The starting design was a helical minibinder of 92 residues, modelled against a DUF6504 domain-containing protein from Chloroflexota. Its second and third helices lay across the target's strands and reached the adjoining loops. Every structure and binding effect described here was computed, and none was measured.

The target sequence, possibly one domain of the protein: MAKLIGEPVKVHQKKSDEAPSITAFIWRKRLYRVNEVINWWREPADWWSGNTLRFFVQVDATNSSTCTYELYKMGESWFLSRVLD

The starting binder: NLHRMNAHKRKLKRQIRRLRREVRAAGASNEADVLQALDVFDTTVGDIESEAPATFMIDTVDVTVGQFPKGVQPLLRDFRQSAVEFRRDLQN

The predicted pose of the binder on its target:
């Protein structure tokens, strides 16, 4: 099972009206190149925090090897939720 | 304006082409990783319409420069400076 991480990341996203177009992100001072956006959805951050929404994106991305990474945006900041098999 | 933005993009694209040549000439064991970083630079340059993509590209240089062959690193720093100049123009 993938571990929950919750660490900040820097994301490059192309402007898109339909689906997220994430091309790369930086995590722990390493560059990850996004090969494919697999899935996306929205969740409330916490119901006691009011109307804050997190926008989740799962991407297939490569640094040395290829893994699936689950990222989420909250406000203007991006975070790594977990690394999936 | 559009003409100035396109001039910056052309300069950055030329610098990326030079960097690819020099990385290949160096032939280091991590060549594939370094060329992958250059692909990210190339894609990001094409997307620069505002400060945020320019900042991402500059940050990407900062986290990857140490992986480049030492003889190539000054060229990457020149690329970084060109990106800083582009970002400055986007802020105006």
């Amino acid at each position: 099972m993938a571990k929950l991480i919750g660490e900040p990341v820097k994301v490059h996203q192309k402007k898109s009206d339909e689906a997220p177009s994430i091309t790369a992100f930086i995590w722990r001072k390493r560059l990850y190149r996004v090969n494919e956006v697999i899935n996306w959805w929205r969740e409330p951050a916490d119901w006691w925090s009011g109307n804050t929404l997190r926008f989740f994106v799962q991407v297939d991305a490569t640094n040395s090897s290829t893994c699936t990474y689950e990222l989420y945006k909250m406000g203007e900041s991006w975070f790594l939720s977990r690394v999936l098999d | 304006n559009l003409h100035r933005m396109n001039a910056h993009k052309r300069k950055l694209k030329r610098q990326i082409r030079r960097l690819r040549r020099e990385v290949r000439a160096a032939g280091a064991s991590n060549e594939a990783d370094v060329l992958q970083a250059l692909d990210v630079f190339d894609t990001t340059v094409g997307d620069i319409e505002s400060e945020a993509p320019a900042t991402f590209m500059i940050d990407t240089v900062d986290v990857t420069v140490g992986q480049f062959p030492k003889g190539v690193q000054p060229l990457l720093r020149d690329f970084r400076q060109s990106a800083v100049e582009f970002r400055r123009d986007l802020q105006n």

On the binder's second helix, Gln36 met target Arg33 and Thr62, Val40 rested on target Ala24, Leu31 and Arg33, and Asp47 faced target His12 and Lys14. On the third helix, Pro53, Phe56, Asp59, Thr60, Val63 and Thr64 covered a stretch of the target that included Lys10, His12, Ile26 and Leu31. Each trial mutated the best design so far, called the reference, and was judged against it.

Trial 1 changed binder phenylalanine 56 to isoleucine. The ring had lain against target Lys10, Val11, His12, Ala24, Phe25 and Ile26. Predicted binding was much weaker, and the variant could not be placed reliably on the target. A shorter, branched side chain probably could not cover the strands as the flat ring had, although both are hydrophobic.

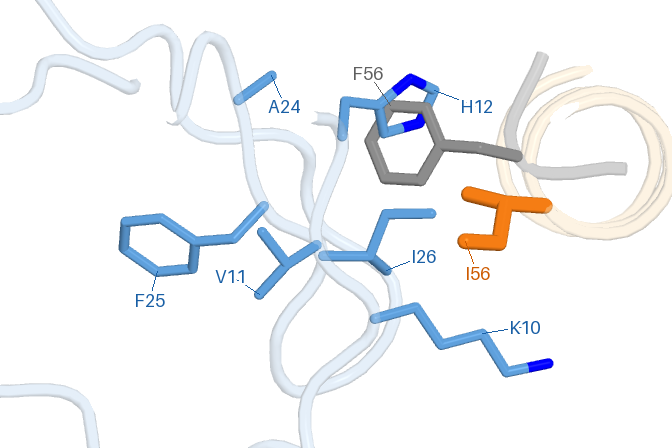
Phenylalanine 56 to isoleucine, with the old side chain in gray, the new one in orange and target residues, including His12, Phe25 and Ile26, in blue. Throughout, dashed lines are the polar contacts of just the one model drawn; the text counts only contacts that most of the models share.

Trial 2 mutated threonine 44 to tyrosine on the binder's second helix, where the threonine only grazed target His12. The calculation strongly disfavored the mutation and gave no dependable bound structure. A light contact need not mean spare room, and the large ring may have crowded the target.

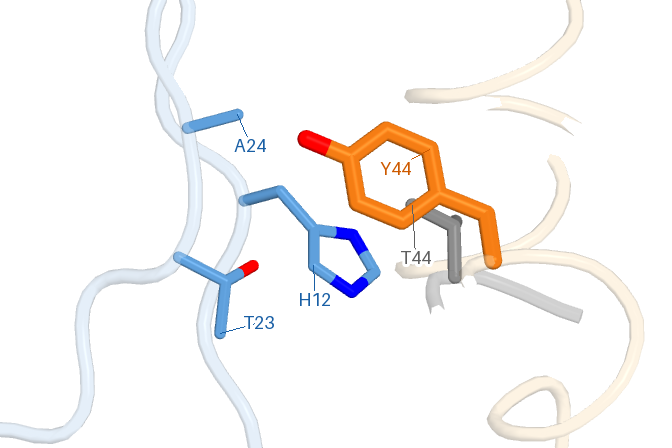
Threonine 44 to tyrosine, beside target His12, Thr23 and Ala24.

Trial 3 combined two binder mutations, aspartate 47 to glutamate and valine 63 to alanine. Asp47 had rested against target His12 and Lys14, with a hydrogen bond to the first and a salt bridge to the second, while Val63 had touched target Ile26 and Lys29. The variant was a far poorer predicted binder, with an uncertain position on the target. Glutamate carries the same charge farther out and alanine offers less nonpolar surface, so either or both could have been responsible.

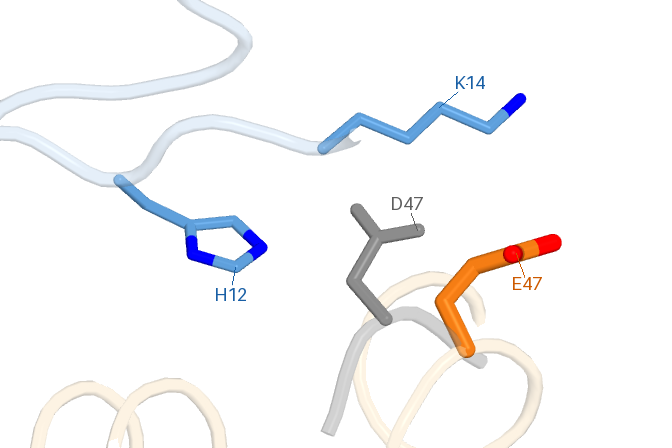
Aspartate 47 to glutamate, with target His12 and Lys14.

Trial 4 changed only binder aspartate 47 to lysine, replacing the partner of target His12 and Lys14. Predicted binding fell sharply, and no trustworthy complex emerged. The likely reason was that a positive charge now stood where an acid had paired with the target's lysine.

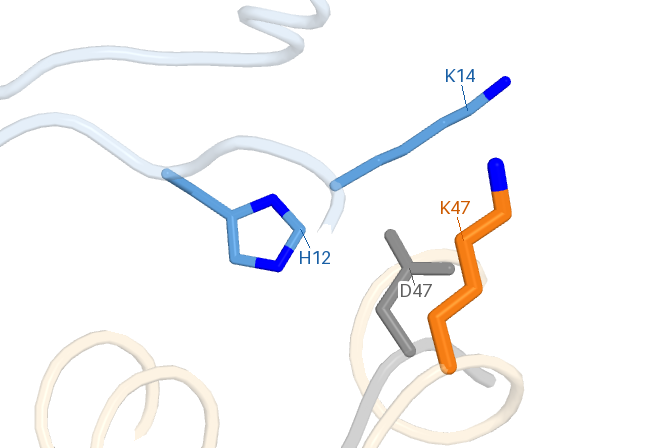
Aspartate 47 to lysine, near target His12 and Lys14.

Trial 5 changed binder glutamine 36 to asparagine and leucine 76 to alanine. Gln36 had leaned on target Arg33 and hydrogen-bonded to the backbone of target Thr62, while Leu76, on the fourth helix, had no consistent contact with the target. The pair was strongly favored by the calculation, and both mutations were carried into the new reference.

Asn36 kept the glutamine's contacts and added a hydrogen bond to target Arg33. Binder Asp33 now touched and hydrogen-bonded to target Ser64, and binder Thr60 reached target Ile26, although binder Pro53 eased away from target His12. The shorter amide may have let this part of the helix settle more snugly. Neither mutation was tried alone, however, and Ala76 could have contributed through the binder's fold.

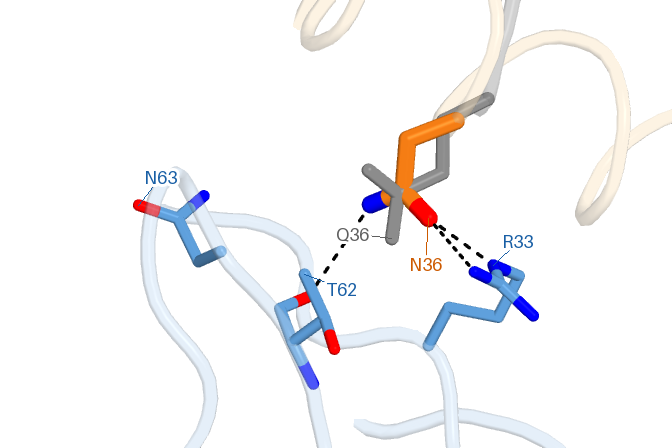
Glutamine 36 to asparagine, with target Arg33, Thr62 and Asn63.

Trial 6 mutated binder phenylalanine 56 to tryptophan, where the ring still spanned target Lys10 to His12 and Ala24 to Ile26. The result was a much poorer predicted binder that had no well-defined placement. Tryptophan is aromatic but bulkier, and together with the isoleucine result this suggested a site sensitive to size and shape.

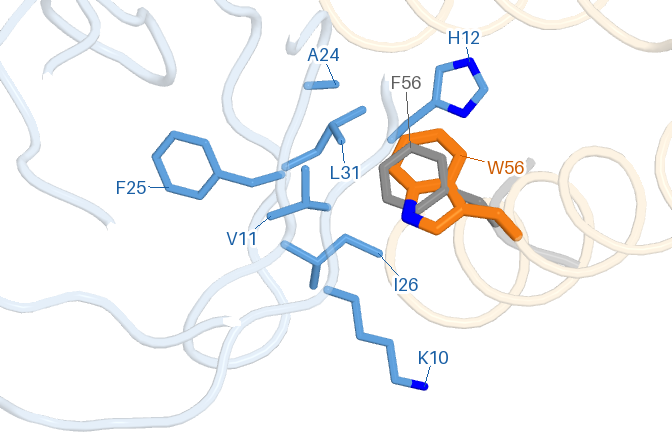
Phenylalanine 56 to tryptophan, among target residues including Lys10, His12, Ile26 and Leu31.

Trial 7 changed binder aspartate 47 to isoleucine. In the reference, the aspartate retained its hydrogen bond to target His12 and its salt bridge to target Lys14. The mutation was heavily disfavored by the calculation, which left the binding arrangement unresolved. Isoleucine can form neither interaction, and nonpolar contact was apparently no substitute.

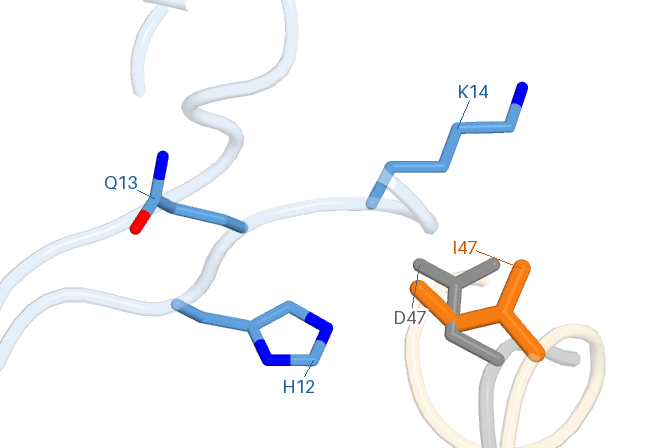
Aspartate 47 to isoleucine, alongside target His12, Gln13 and Lys14.

Trial 8 paired asparagine 36 to phenylalanine with aspartate 59 to methionine. Binder Asn36 had hydrogen-bonded to target Arg33 and the Thr62 backbone, and binder Asp59 had formed a salt bridge with target Lys10. Predicted binding was far weaker. Phe36 still touched Arg33 and Thr62, and Met59 lay against Lys10, but those hydrogen bonds and the salt bridge were gone. Binder Asp33 also lost target Ser64, and binder Val40 lost target Ala24, while binder Pro53 regained target His12. Trading polar pairings for simple contact probably caused the decline, though each mutation's share was unknown.

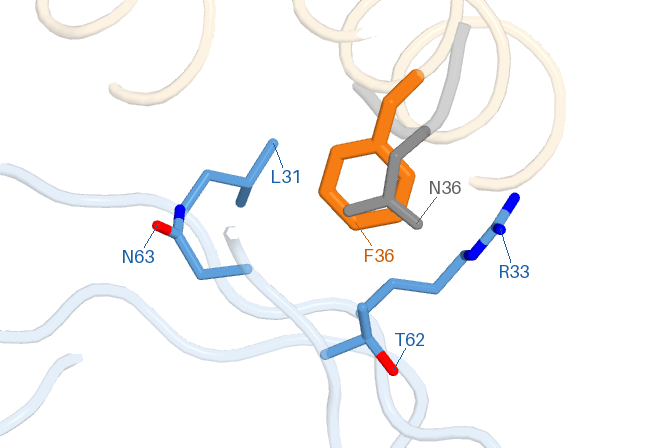
Asparagine 36 to phenylalanine, with target Leu31, Arg33, Thr62 and Asn63.

Trial 9 changed binder alanine 37 to isoleucine and valine 63 to arginine. Ala37 had just brushed target Leu31, and Val63 had sat against target Ile26 and Lys29. The calculation disfavored the pair by a wide margin and found no reliable way to seat the binder. Isoleucine may have crowded Leu31, or arginine may have been repelled by Lys29, but the trial could not separate these possibilities.

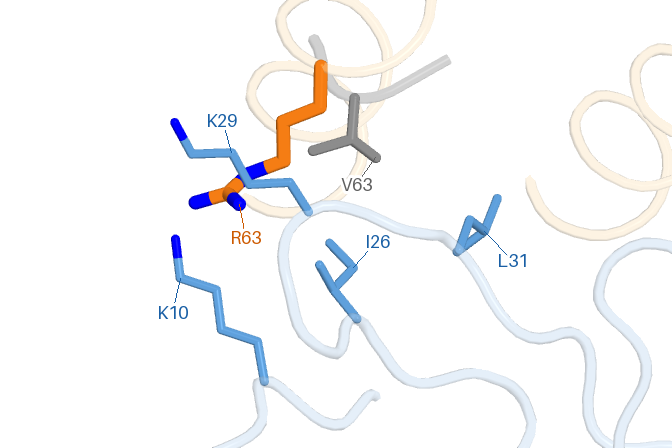
Valine 63 to arginine, overlaid on the reference pose with target Lys10, Ile26, Lys29 and Leu31.

Trial 10 mutated binder threonine 43 to methionine, at a position that had touched target Thr23. Predicted binding was about the same, and the reference was kept. Met43 contacted target Arg33 instead, and binder Asp39 gained contact and a salt bridge with that arginine, while binder Asn36 lost its hydrogen bond to it. The gains and losses seemed to cancel, a reminder to weigh a new salt bridge against whatever disappears with it.

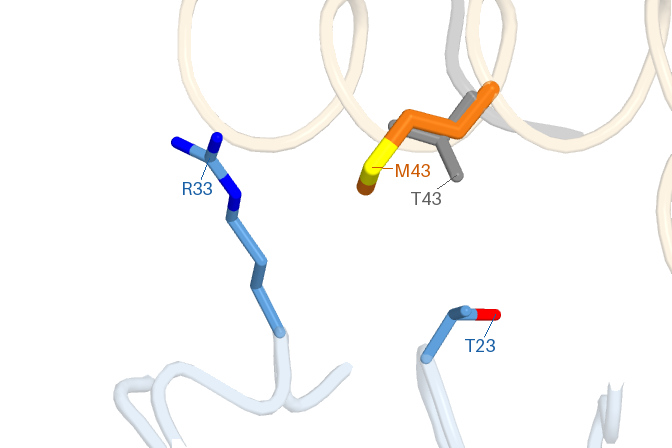
Threonine 43 to methionine, with target Thr23 and Arg33.

Trial 11 changed binder alanine 37 to leucine, where the methyl group had made only glancing contact with target Leu31. This variant was a far poorer predicted binder, and its bound position was unclear. The helix probably passed too close to the target here to accommodate a larger side chain, which would also fit the earlier variant containing Ile37.

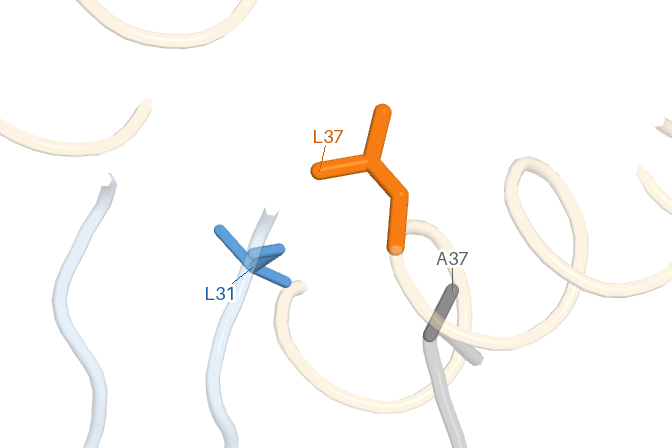
Alanine 37 to leucine, next to target Leu31.

Trial 12 mutated arginine 24 to lysine on the binder's first helix, where the arginine had no lasting contact with the target. Predicted binding was essentially unchanged, and the mutation was not carried forward. The lysine likewise stayed clear of the target, and keeping a positive charge away from the interface presumably disturbed little.

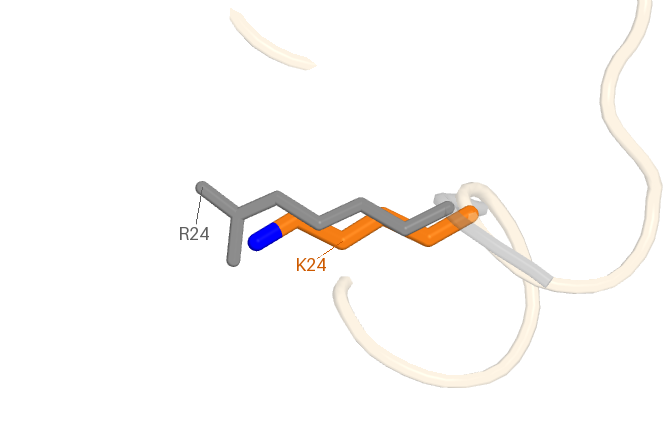
Arginine 24 to lysine on the binder, with no target residue near enough to be drawn.

Trial 13 combined valine 40 to methionine with phenylalanine 56 to tyrosine. Binder Val40 had nestled against target Ala24, Leu31 and Arg33, adjoining the patch from Lys10 to His12 and Ala24 to Ile26 under binder Phe56. Predicted binding weakened greatly, with no credible complex to inspect. Methionine's length or tyrosine's added hydroxyl might have upset a close fit, but neither could be blamed individually.

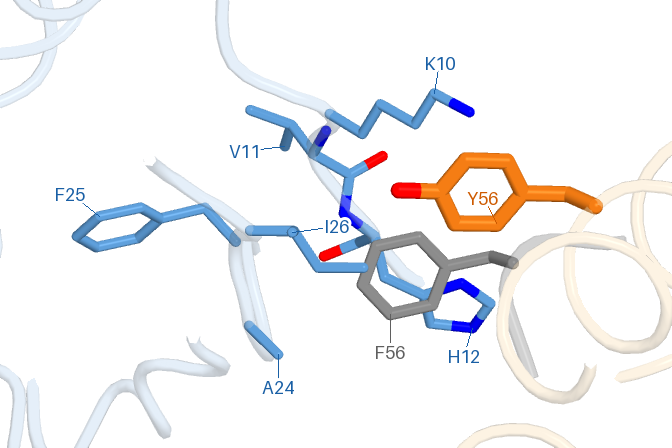
Phenylalanine 56 to tyrosine, with target residues including Val11, His12, Phe25 and Ile26.

Trial 14 changed binder alanine 37 to leucine and phenylalanine 56 to leucine. The alanine had skimmed target Leu31, and the ring had covered the target strands around Val11 and Phe25. The combination was strongly disfavored by the calculation and yielded no settled binding position. Leu37 had already been damaging alone, so the result said little about Leu56, although losing the ring may have added to the cost.

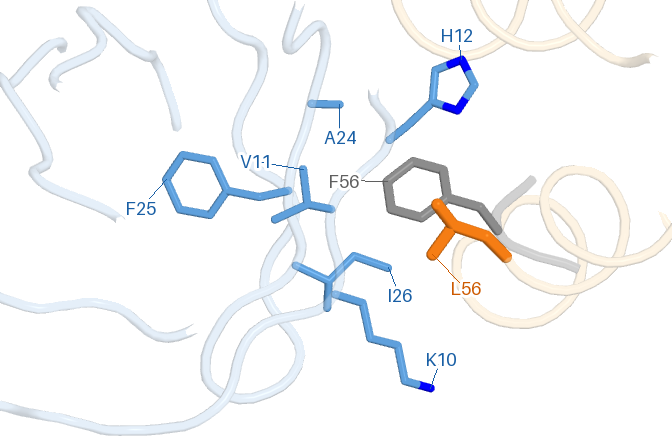
Phenylalanine 56 to leucine, overlaid on the reference pose with target residues including Lys10, His12, Phe25 and Ile26.

Trial 15 made two mutations on the binder's third helix, proline 53 to isoleucine and valine 63 to phenylalanine. Pro53 had lightly touched target His12, and Val63 had rested on target Ile26 and Lys29. Predicted binding was much weaker, and the model could not position the variant with confidence. Removing proline may have altered the local backbone, or the ring may have been too large for the valine's place. The two effects could not be told apart.

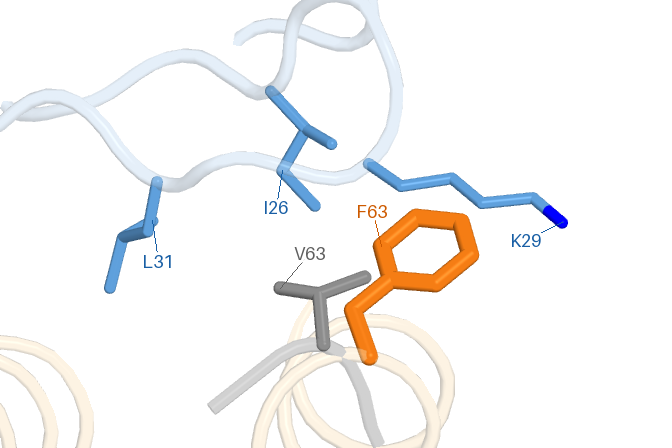
Valine 63 to phenylalanine, near target Ile26, Lys29 and Leu31.

Trial 16 changed binder threonine 60 to alanine. The threonine had lain against target Ile26 and Leu31. The variant was a better predicted binder and became the reference. Ala60 kept the contact with Leu31 and gave up Ile26, while its neighbors gained: binder Pro53 settled onto target His12, Phe56 extended to target Leu31, and Asp59 pressed against target Lys10. Removing a branched, partly polar side chain from this nonpolar patch probably let the third helix fit more closely.

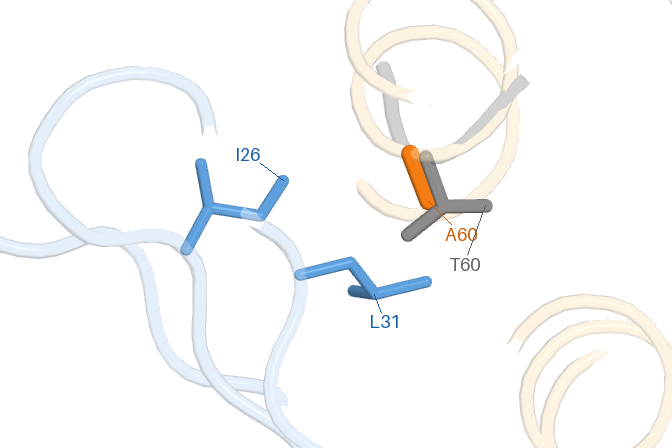
Threonine 60 to alanine, with target Ile26 and Leu31.

The best design overall carried glutamine 36 to asparagine, threonine 60 to alanine and leucine 76 to alanine. Its predicted binding was far stronger than that of the start, and its interface was modelled with confidence.

Its sequence: NLHRMNAHKRKLKRQIRRLRREVRAAGASNEADVLNALDVFDTTVGDIESEAPATFMIDAVDVTVGQFPKGVQPLARDFRQSAVEFRRDLQN

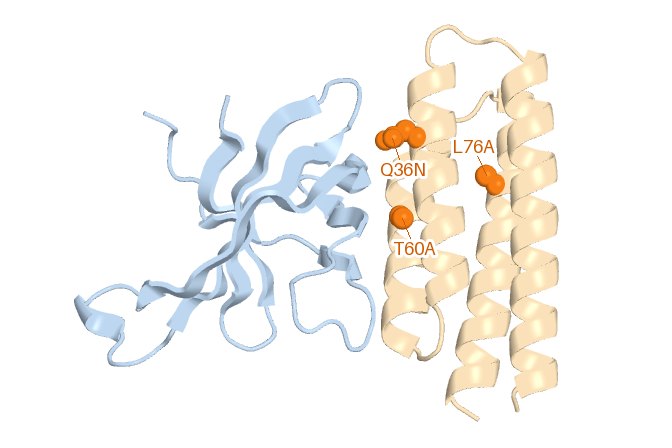
The whole final complex, with the target in pale blue, the binder in pale orange and the side chains that differ from the start as orange spheres.

Taken together, the predictions favored a closely fitted nonpolar center on the target's strands. Binder position 56 called for phenylalanine, spread over target Lys10 to His12, Ala24 to Ile26 and Leu31. Small side chains suited the approach to target Leu31, with alanine preferred over leucine at binder position 37 and over threonine at 60. Binder Val40, Val63 and Thr64 completed this surface, though the valines were changed only alongside other mutations and Thr64 was never varied.

Around that center, the predictions favored short polar side chains with matching partners. The clearest was binder Asp47 beside target His12 and Lys14. Binder Asn36, hydrogen-bonded to target Arg33 and the Thr62 backbone, was favored in company with Ala76. The final model also paired binder Asp33 with target Ser64, Glu49 with target Lys15 and Asp59 with target Lys10, although no trial isolated their value. The changes to avoid, by these calculations, were isoleucine or tryptophan at binder position 56, a positive or nonpolar side chain at 47, and added bulk at 37 or 44, where the original residues only just reached the target.